Interviewer: The target is RAD50-interacting protein 1 from Aphidini, with this sequence: MIKIFSNWIHVNLKIKYIFFRWHIMESLVDENKYSITDSGWMMYETLTENLNTLNKSLPASLFNKCWPILATKMSTFLFNDILLANMFNRGGAQHLLCDIRYKLLPIFSKYTVKPSIYIERLLEACRVLNYEPNFKPVTLKRNEISEILLHRIEHGNMLELE

The starting nanobody, numbered sequentially like the target, is: QVQLVESGGGLVQAGGSLRLSCAASGREARRFPLGWFRQAPGKEREFVAAIRRIGGITYYADSVKGRFTISRDNAKNTVYLQMNSLKPEDTAVYYCAALYRAYGFNIPPEDVAYWGQGTQVTVSS

In silico complex, binder last:
Amino acid sequence: MIKIFSNWIHVNLKIKYIFFRWHIMESLVDENKYSITDSGWMMYETLTENLNTLNKSLPASLFNKCWPILATKMSTFLFNDILLANMFNRGGAQHLLCDIRYKLLPIFSKYTVKPSIYIERLLEACRVLNYEPNFKPVTLKRNEISEILLHRIEHGNMLELE
Amino acid sequence: QVQLVESGGGLVQAGGSLRLSCAASGREARRFPLGWFRQAPGKEREFVAAIRRIGGITYYADSVKGRFTISRDNAKNTVYLQMNSLKPEDTAVYYCAALYRAYGFNIPPEDVAYWGQGTQVTVSS
């Protein structure tokens, strides 16, 4: 069950996010103007539907063990295979953080009052990637923070053409 | 901001081996995944191999799997391509590349941030 669900997530994320060009995305003026891209929304809707189906199909005790493992696997996949596999401009970093905050977290809010604790490392990584001021990560080691920052494109890159 | 300098190309008989090197320099050089592309006469530039900066994760085009090995020395910011069991079809100019993305088996040239000047590899029958 969990292995099959994990494989489904990896296939869907690979298809949608590996074609998403995180290095050339337009910057957001503010988060109120965020909308998930066409390539992102279908994945999160499918995850939502599949979790609902599992909740109806499994005994409550089994489902309650299953969804936290899935949240952790989803978080690990997004960290290792999206964040660490791509270079991000400012807009890309903003969009990934917004996808996590406004699409991923609400999926698990149906099953817990604190969904962020199951993806805390991923959420912190995205905030580091965005250079959030006054943010002090607590789950990431110093070398992990340094690694994440290397994935951000600086000023003077070819995307700025100067 | 990233300069890539290839070396190690040359002429070799079919079945032989060559090792290509690419030294990456510049202020942002260590940020990028590195890889190799090649271009045969009259053909489009095609993906050969890529390696992420950390974790040793590698990707190869199907045509070179099992024969070519990509590796990276992070201290020297140098990437290597060990080419074994060479075939005449491997004859091409080989380009080092710094990548915006190191994921998958067929990275398009549009995901390349910086190119090297290329080194010729010729495999004689």

Designer: All the structures and binding outcomes here are computed predictions, and none has been measured.

Interviewer: In the binder, Glu28 has no steady contact with the target. Tyr100, in CDR3, packs against the target's His23, Met87 and Ile153, and hydrogen-bonds to Asn157 and, backbone to backbone, to Met87. If we introduce E28L+Y100N, should we expect the binder to improve?

Designer: No, expect a steep decline. The design cannot be placed reliably on the target, so there are no new contacts to read. Asparagine may be too small and polar to replace the ring, though the two mutations cannot be separated.

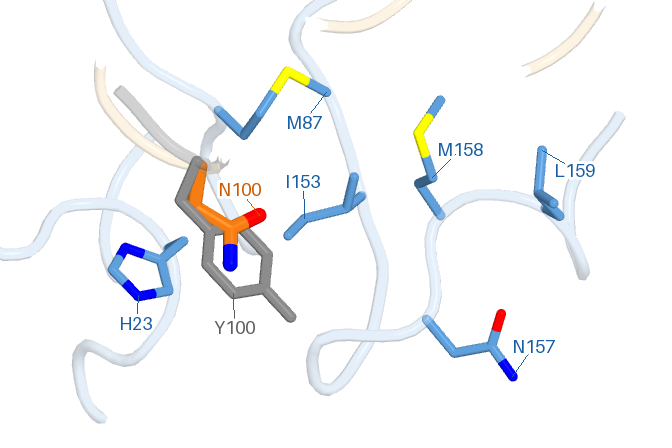
Y100N beside the target's His23, Met87 and Ile153, with the old side chain gray, the new one orange and target residues blue. Throughout, dashed lines are the polar contacts of just the one model drawn; a bond that most other predictions lack is treated as absent in the text.

Interviewer: Next to Tyr100, the binder's Arg101 hydrogen-bonds to the backbone of the target's Ile18, rests on Asn86 and lies near the like charge of Arg21. Would Y100T+R101M likely compromise the hold on the target?

Designer: Yes, likely severely, and no dependable binding position emerges. Methionine removes the possible repulsion but cannot make arginine's hydrogen bond, while threonine offers much less packing surface than tyrosine. Either loss could matter.

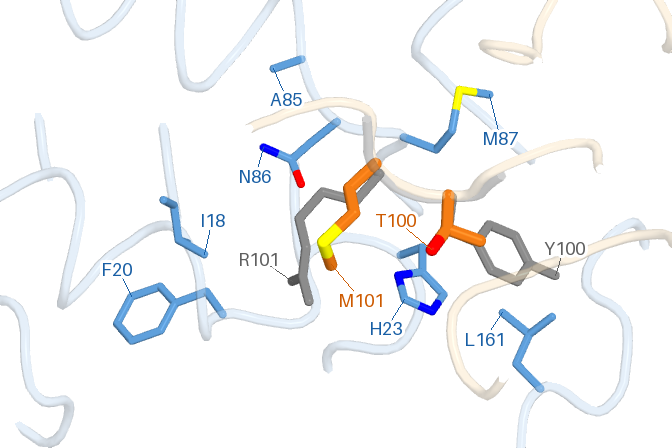
Y100T+R101M with the target's Ile18, His23, Asn86 and Met87.

Interviewer: In CDR2, Arg53 forms a salt bridge with the target's Glu147 and lies against Leu150, while Ile54 packs on Glu147. Verdict on R53W+I54V?

Designer: Predicted to be detrimental. Trp53 settles against the target's Ala85, Met87 and His151, and Val54 still touches Glu147. The salt bridge is gone, along with Arg31's packing on Leu150 and Arg101's bond to Ile18. The added hydrophobic contact apparently does not repay those losses.

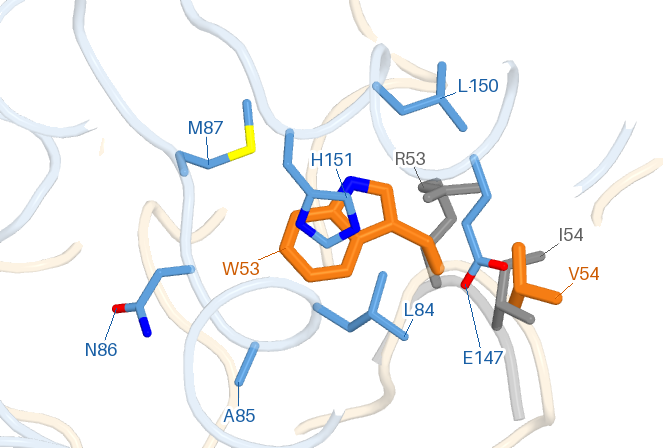
R53W+I54V with the target's Ala85, Met87, Glu147, Leu150 and His151.

Interviewer: In CDR3, Leu99 only grazes the target's Met87, and Ala113 makes no lasting contact. Does L99A+A113N leave binding intact?

Designer: No, it is predicted to impair binding badly, leaving the arrangement of the complex uncertain. Contacts with the target do not explain that. These residues near the ends of the loop may help support its shape.

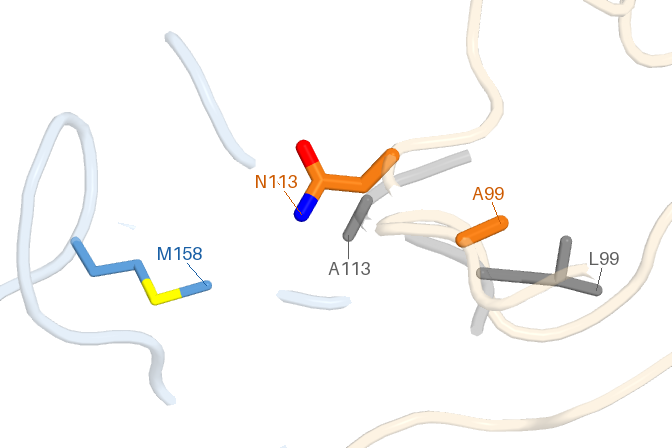
L99A+A113N with the target's Met158.

Interviewer: Arg31, in CDR1, hydrogen-bonds to the backbone of the target's Leu149 and Arg152 and packs against Leu150. Arg52, in CDR2, bonds to the Asn80 backbone, pairs with Asp81 and touches Ala85. How does R31W+R52N change affinity?

Designer: It probably lowers it sharply, and the prediction finds no convincing fit. Asparagine has neither the reach nor the charge to reproduce the Asp81 salt bridge, and tryptophan could crowd position 31. Both are plausible causes.

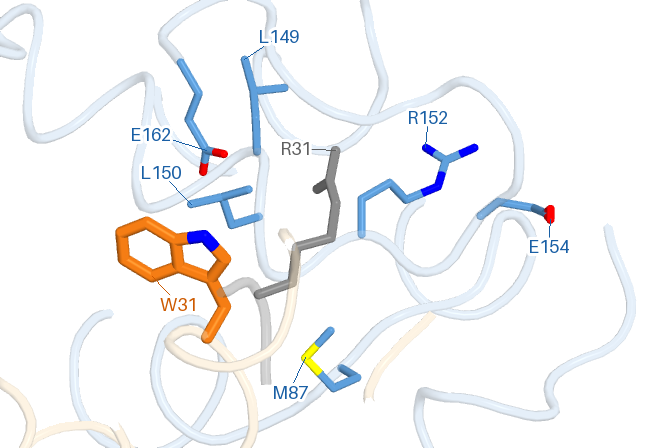
R31W with the target's Leu149, Leu150 and Arg152.

Interviewer: The starting design is still the incumbent, with Tyr100 against His23, Met87 and Ile153, and Ala113 free of the target. If we introduce Y100M+A113H, should we expect improvement?

Designer: No, expect a decline. Met100 keeps the packing on His23 and Met87 and the backbone bond, but loses Ile153 and Asn157. His113 finds no steady partner. A flexible chain seems to cover this patch less fully than a ring.

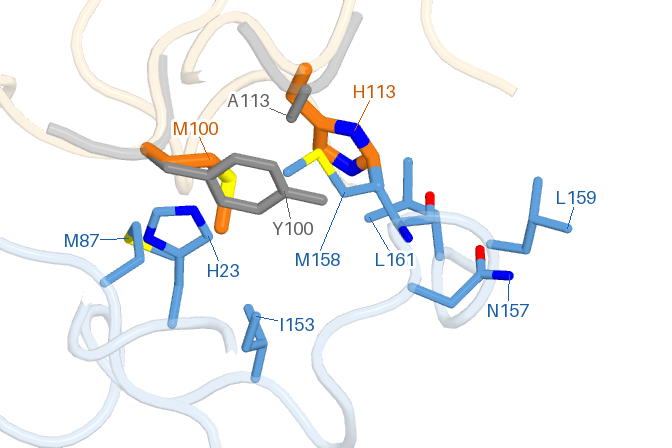
Y100M+A113H with the target's His23, Met87, Ile153 and Asn157.

Interviewer: Would R31Y+Y100W likely compromise the hold? It replaces the arginine bonded to the Leu149 and Arg152 backbone, and enlarges the ring lying on His23, Met87 and Ile153.

Designer: Yes, it likely weakens it. The binder shifts, and Tyr31 rests on the target's Leu150 and Gly156 without those backbone bonds. Trp100 keeps all three packing partners and the Met87 backbone bond, trading the Asn157 hydrogen bond for one to His23. Arg101 also picks up Phe19. Since the tryptophan looks well accommodated, I suspect the bulky ring at 31, but that is an inference.

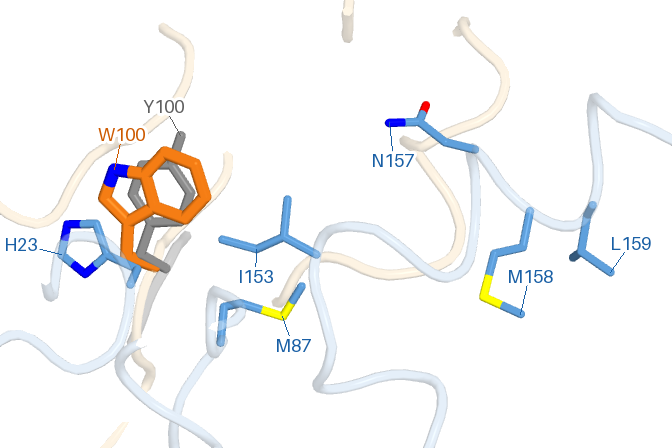
Y100W with the target's His23, Met87, Ile153 and Asn157.

Interviewer: Verdict on R52T+Y100V, which replaces the binder's partner for Asp81 and its ring against His23, Met87 and Ile153?

Designer: Strongly detrimental in the prediction, with no trustworthy docking. Two short, branched side chains probably cannot span the distances that arginine and tyrosine cover, so two separate patches may lose their grip together.

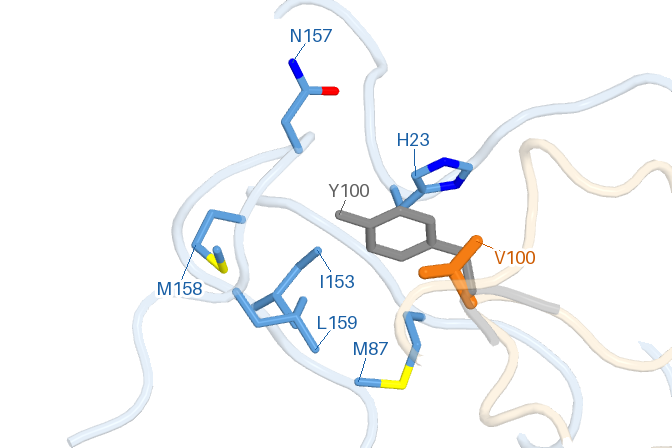
Y100V with the target's His23, Met87 and Ile153.

Interviewer: Arg53 pairs with Glu147, and Tyr100 covers the patch around Met87. Does R53N+Y100R leave binding intact?

Designer: No, binding is expected to suffer greatly, and the binder has no well-defined position. Asparagine gives up the salt bridge. Arginine at 100 is long enough, but would bring a positive charge to a largely nonpolar patch near the target's Arg21.

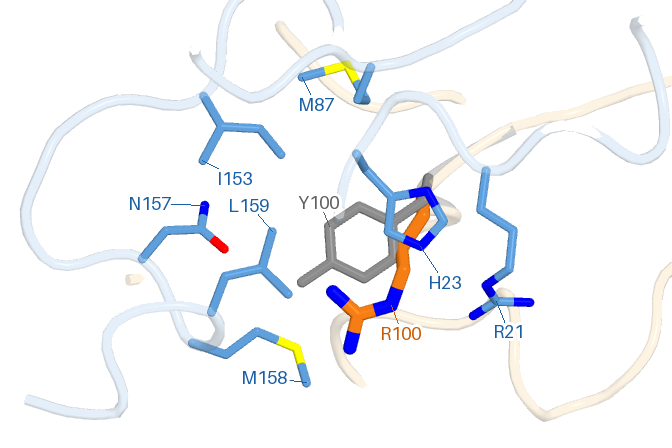
Y100R, laid onto the earlier design's pose, with the target's Arg21, His23, Met87 and Ile153.

Interviewer: Tyr103, in CDR3, lies against the target's Lys14, Ile18, Asp81 and Ala85, while Ala113 has no regular partner. How does Y103P+A113Y change affinity?

Designer: It probably lowers it. Neither new residue holds a contact, and the binder moves. Its Ala102 now packs against Ala85 and its Phe105 against Ile18, while Arg31 loses the bond to Leu149. Proline likely leaves the tyrosine's space unfilled and may also bend the loop.

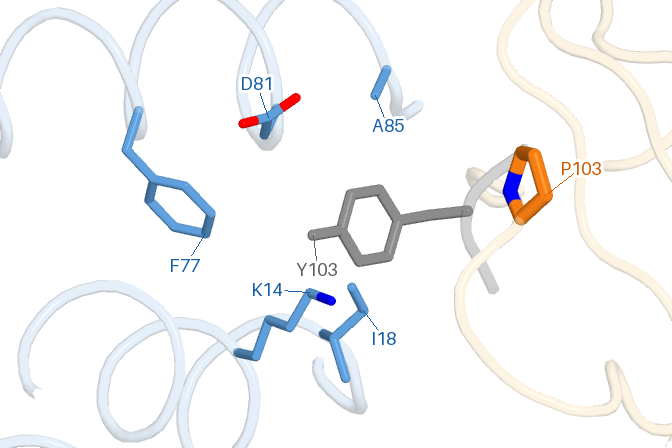
Y103P with the target's Lys14, Ile18, Asp81 and Ala85.

Interviewer: If we introduce L99W+Y103K, changing the leucine that brushes Met87 and the tyrosine beside Lys14 and Ile18, should we expect improvement?

Designer: No, expect a large decline, with no credible model of the complex. Lysine could pair with Asp81, but could equally be repelled by Lys14, and tryptophan at 99 may distort the loop. The cause remains open.

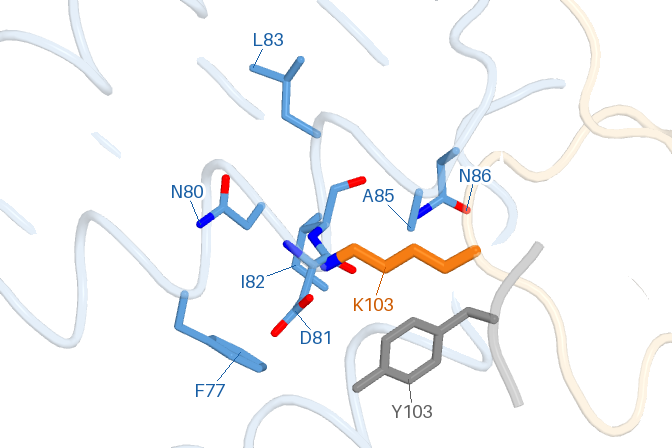
Y103K, laid onto the earlier design's pose, with the target's Asn80, Asp81 and Ala85.

Interviewer: Would R31G alone likely compromise the hold? It removes the side chain that packs on Leu150 and bonds to the Leu149 and Arg152 backbone.

Designer: Unlikely; the hold would probably tighten, and this design becomes the incumbent. Gly31 only skims the target's Met87, Leu150 and His151, but its neighbours engage: the binder's Glu28 and Phe32 reach Ile153, and Arg30 takes over Leu150. That comes with Tyr100 losing its packing on Met87, and Tyr103 losing Lys14 and Asp81. Glycine's small size and flexibility may let CDR1 settle better, which would fit the poor showing of the designs with large rings here.

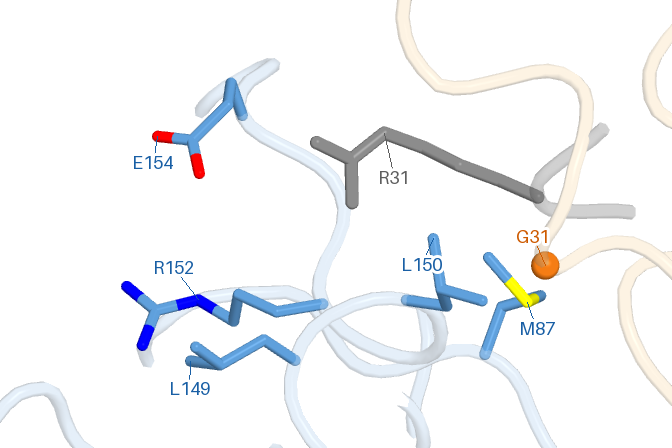
R31G with the target's Met87, Leu149, Leu150 and Arg152.

Interviewer: With Gly31 carried forward, Phe32 packs against the target's Met87 and Ile153, and Asp111 forms a salt bridge with Arg21. Verdict on F32L+D111Y?

Designer: Predicted to be very detrimental, and the placement becomes unreliable. Leucine lacks the broad face of phenylalanine, and tyrosine cannot supply the charge that pairs with Arg21. This design cannot tell us which matters.

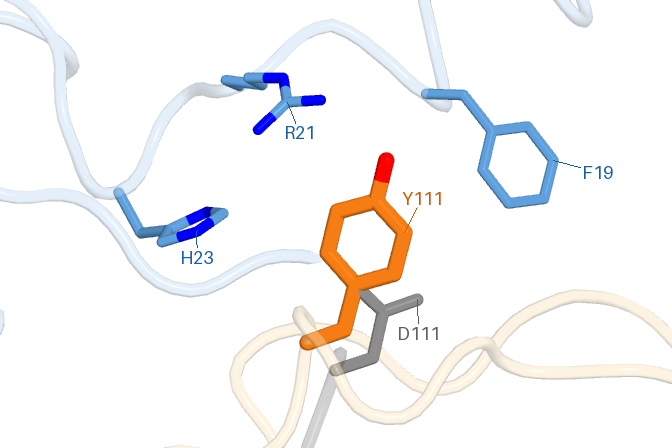
D111Y with the target's Phe19, Arg21 and His23.

Interviewer: In the incumbent, Ile54 lies against Glu147, and Tyr100 packs on His23 and Ile153 while keeping its backbone bond to Met87. Does I54T+Y100W leave binding intact?

Designer: Yes, and it is predicted to improve it, making this the incumbent. Thr54 hydrogen-bonds to Glu147, and a hydroxyl plausibly suits that carboxylate better than a hydrocarbon does. Trp100 keeps the tyrosine's contacts and restores packing on Met87. Neither earns sole credit, especially as Y100W also appears in the weaker design with Tyr31. Phe32 loses Ile153 and Asp111 loses its salt bridge, so that bridge seems dispensable.

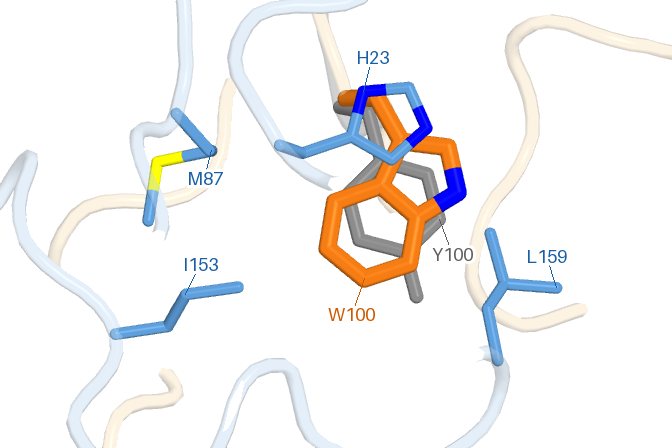
Y100W with the target's His23, Met87 and Ile153.

Interviewer: Now the binder's Arg101 packs on Phe19 and Asn86 and bonds to the Phe20 backbone, while Tyr103 rests on Ile18 and Asp81. How does R101K+Y103M change affinity?

Designer: It probably raises it, so both mutations are kept. Lys101 bonds to the backbone of both Ile18 and Phe20 and still touches Asn86. Met103 lies along Lys14, Tyr17 and Ile18, with a hydrogen bond to Lys14 involving the backbone. Elsewhere, Thr54 gains Leu84 and Trp100 bonds to His23. Lysine's compact tip may fit those backbone oxygens better, and methionine may mould to the helix, though their contributions are not separated.

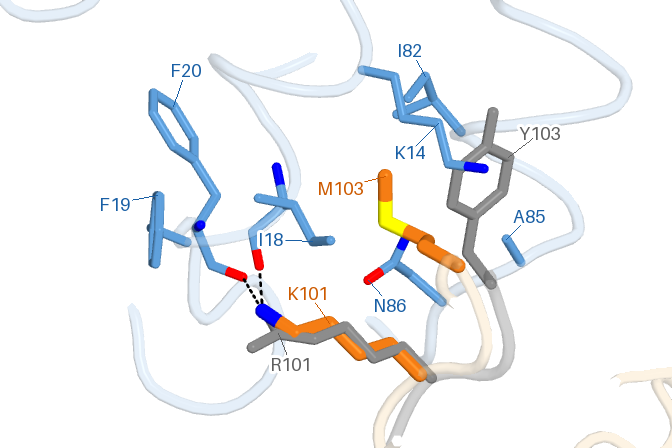
R101K+Y103M with the target's Lys14, Ile18, Phe19, Phe20 and Asn86.

Interviewer: Which design is best overall?

Designer: The one carrying R31G+I54T+Y100W+R101K+Y103M, which is predicted to bind far better than the start, with a confidently modelled interface. Its sequence is: QVQLVESGGGLVQAGGSLRLSCAASGREARGFPLGWFRQAPGKEREFVAAIRRTGGITYYADSVKGRFTISRDNAKNTVYLQMNSLKPEDTAVYYCAALWKAMGFNIPPEDVAYWGQGTQVTVSS

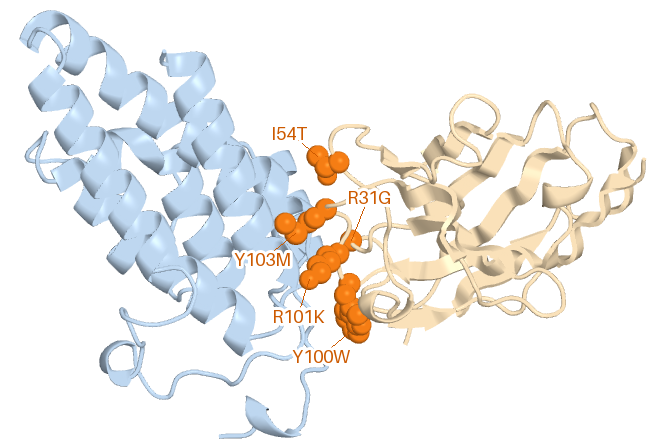
The whole final complex, with the target pale blue, the binder pale orange and the side chains that differ from the start as orange spheres.

Interviewer: What does this target want from a binder?

Designer: The predictions favor a large aromatic at binder position 100, covering the target's His23, Met87 and Ile153, with the backbone at 100 and 102 bonded to Met87 and Ala85. Beside it, they favor lysine at 101 for the Ile18 and Phe20 backbone, and a flexible nonpolar chain at 103 along Lys14, Tyr17 and Ile18. In CDR2, they favor arginines at 52 and 53 for Asp81 and Glu147, plus a small hydrogen-bond donor at 54. In CDR1, they favor glycine at 31, with Glu28, Arg30 and Phe32 meeting Ile153, Leu150 and Met87.

They disfavor nonaromatic residues at 100, big rings at 31, proline or lysine at 103, and replacing Phe32, Arg52, Arg53 or Leu99. Those warnings all come from paired mutations, so only the predicted benefit of glycine at 31 is established on its own.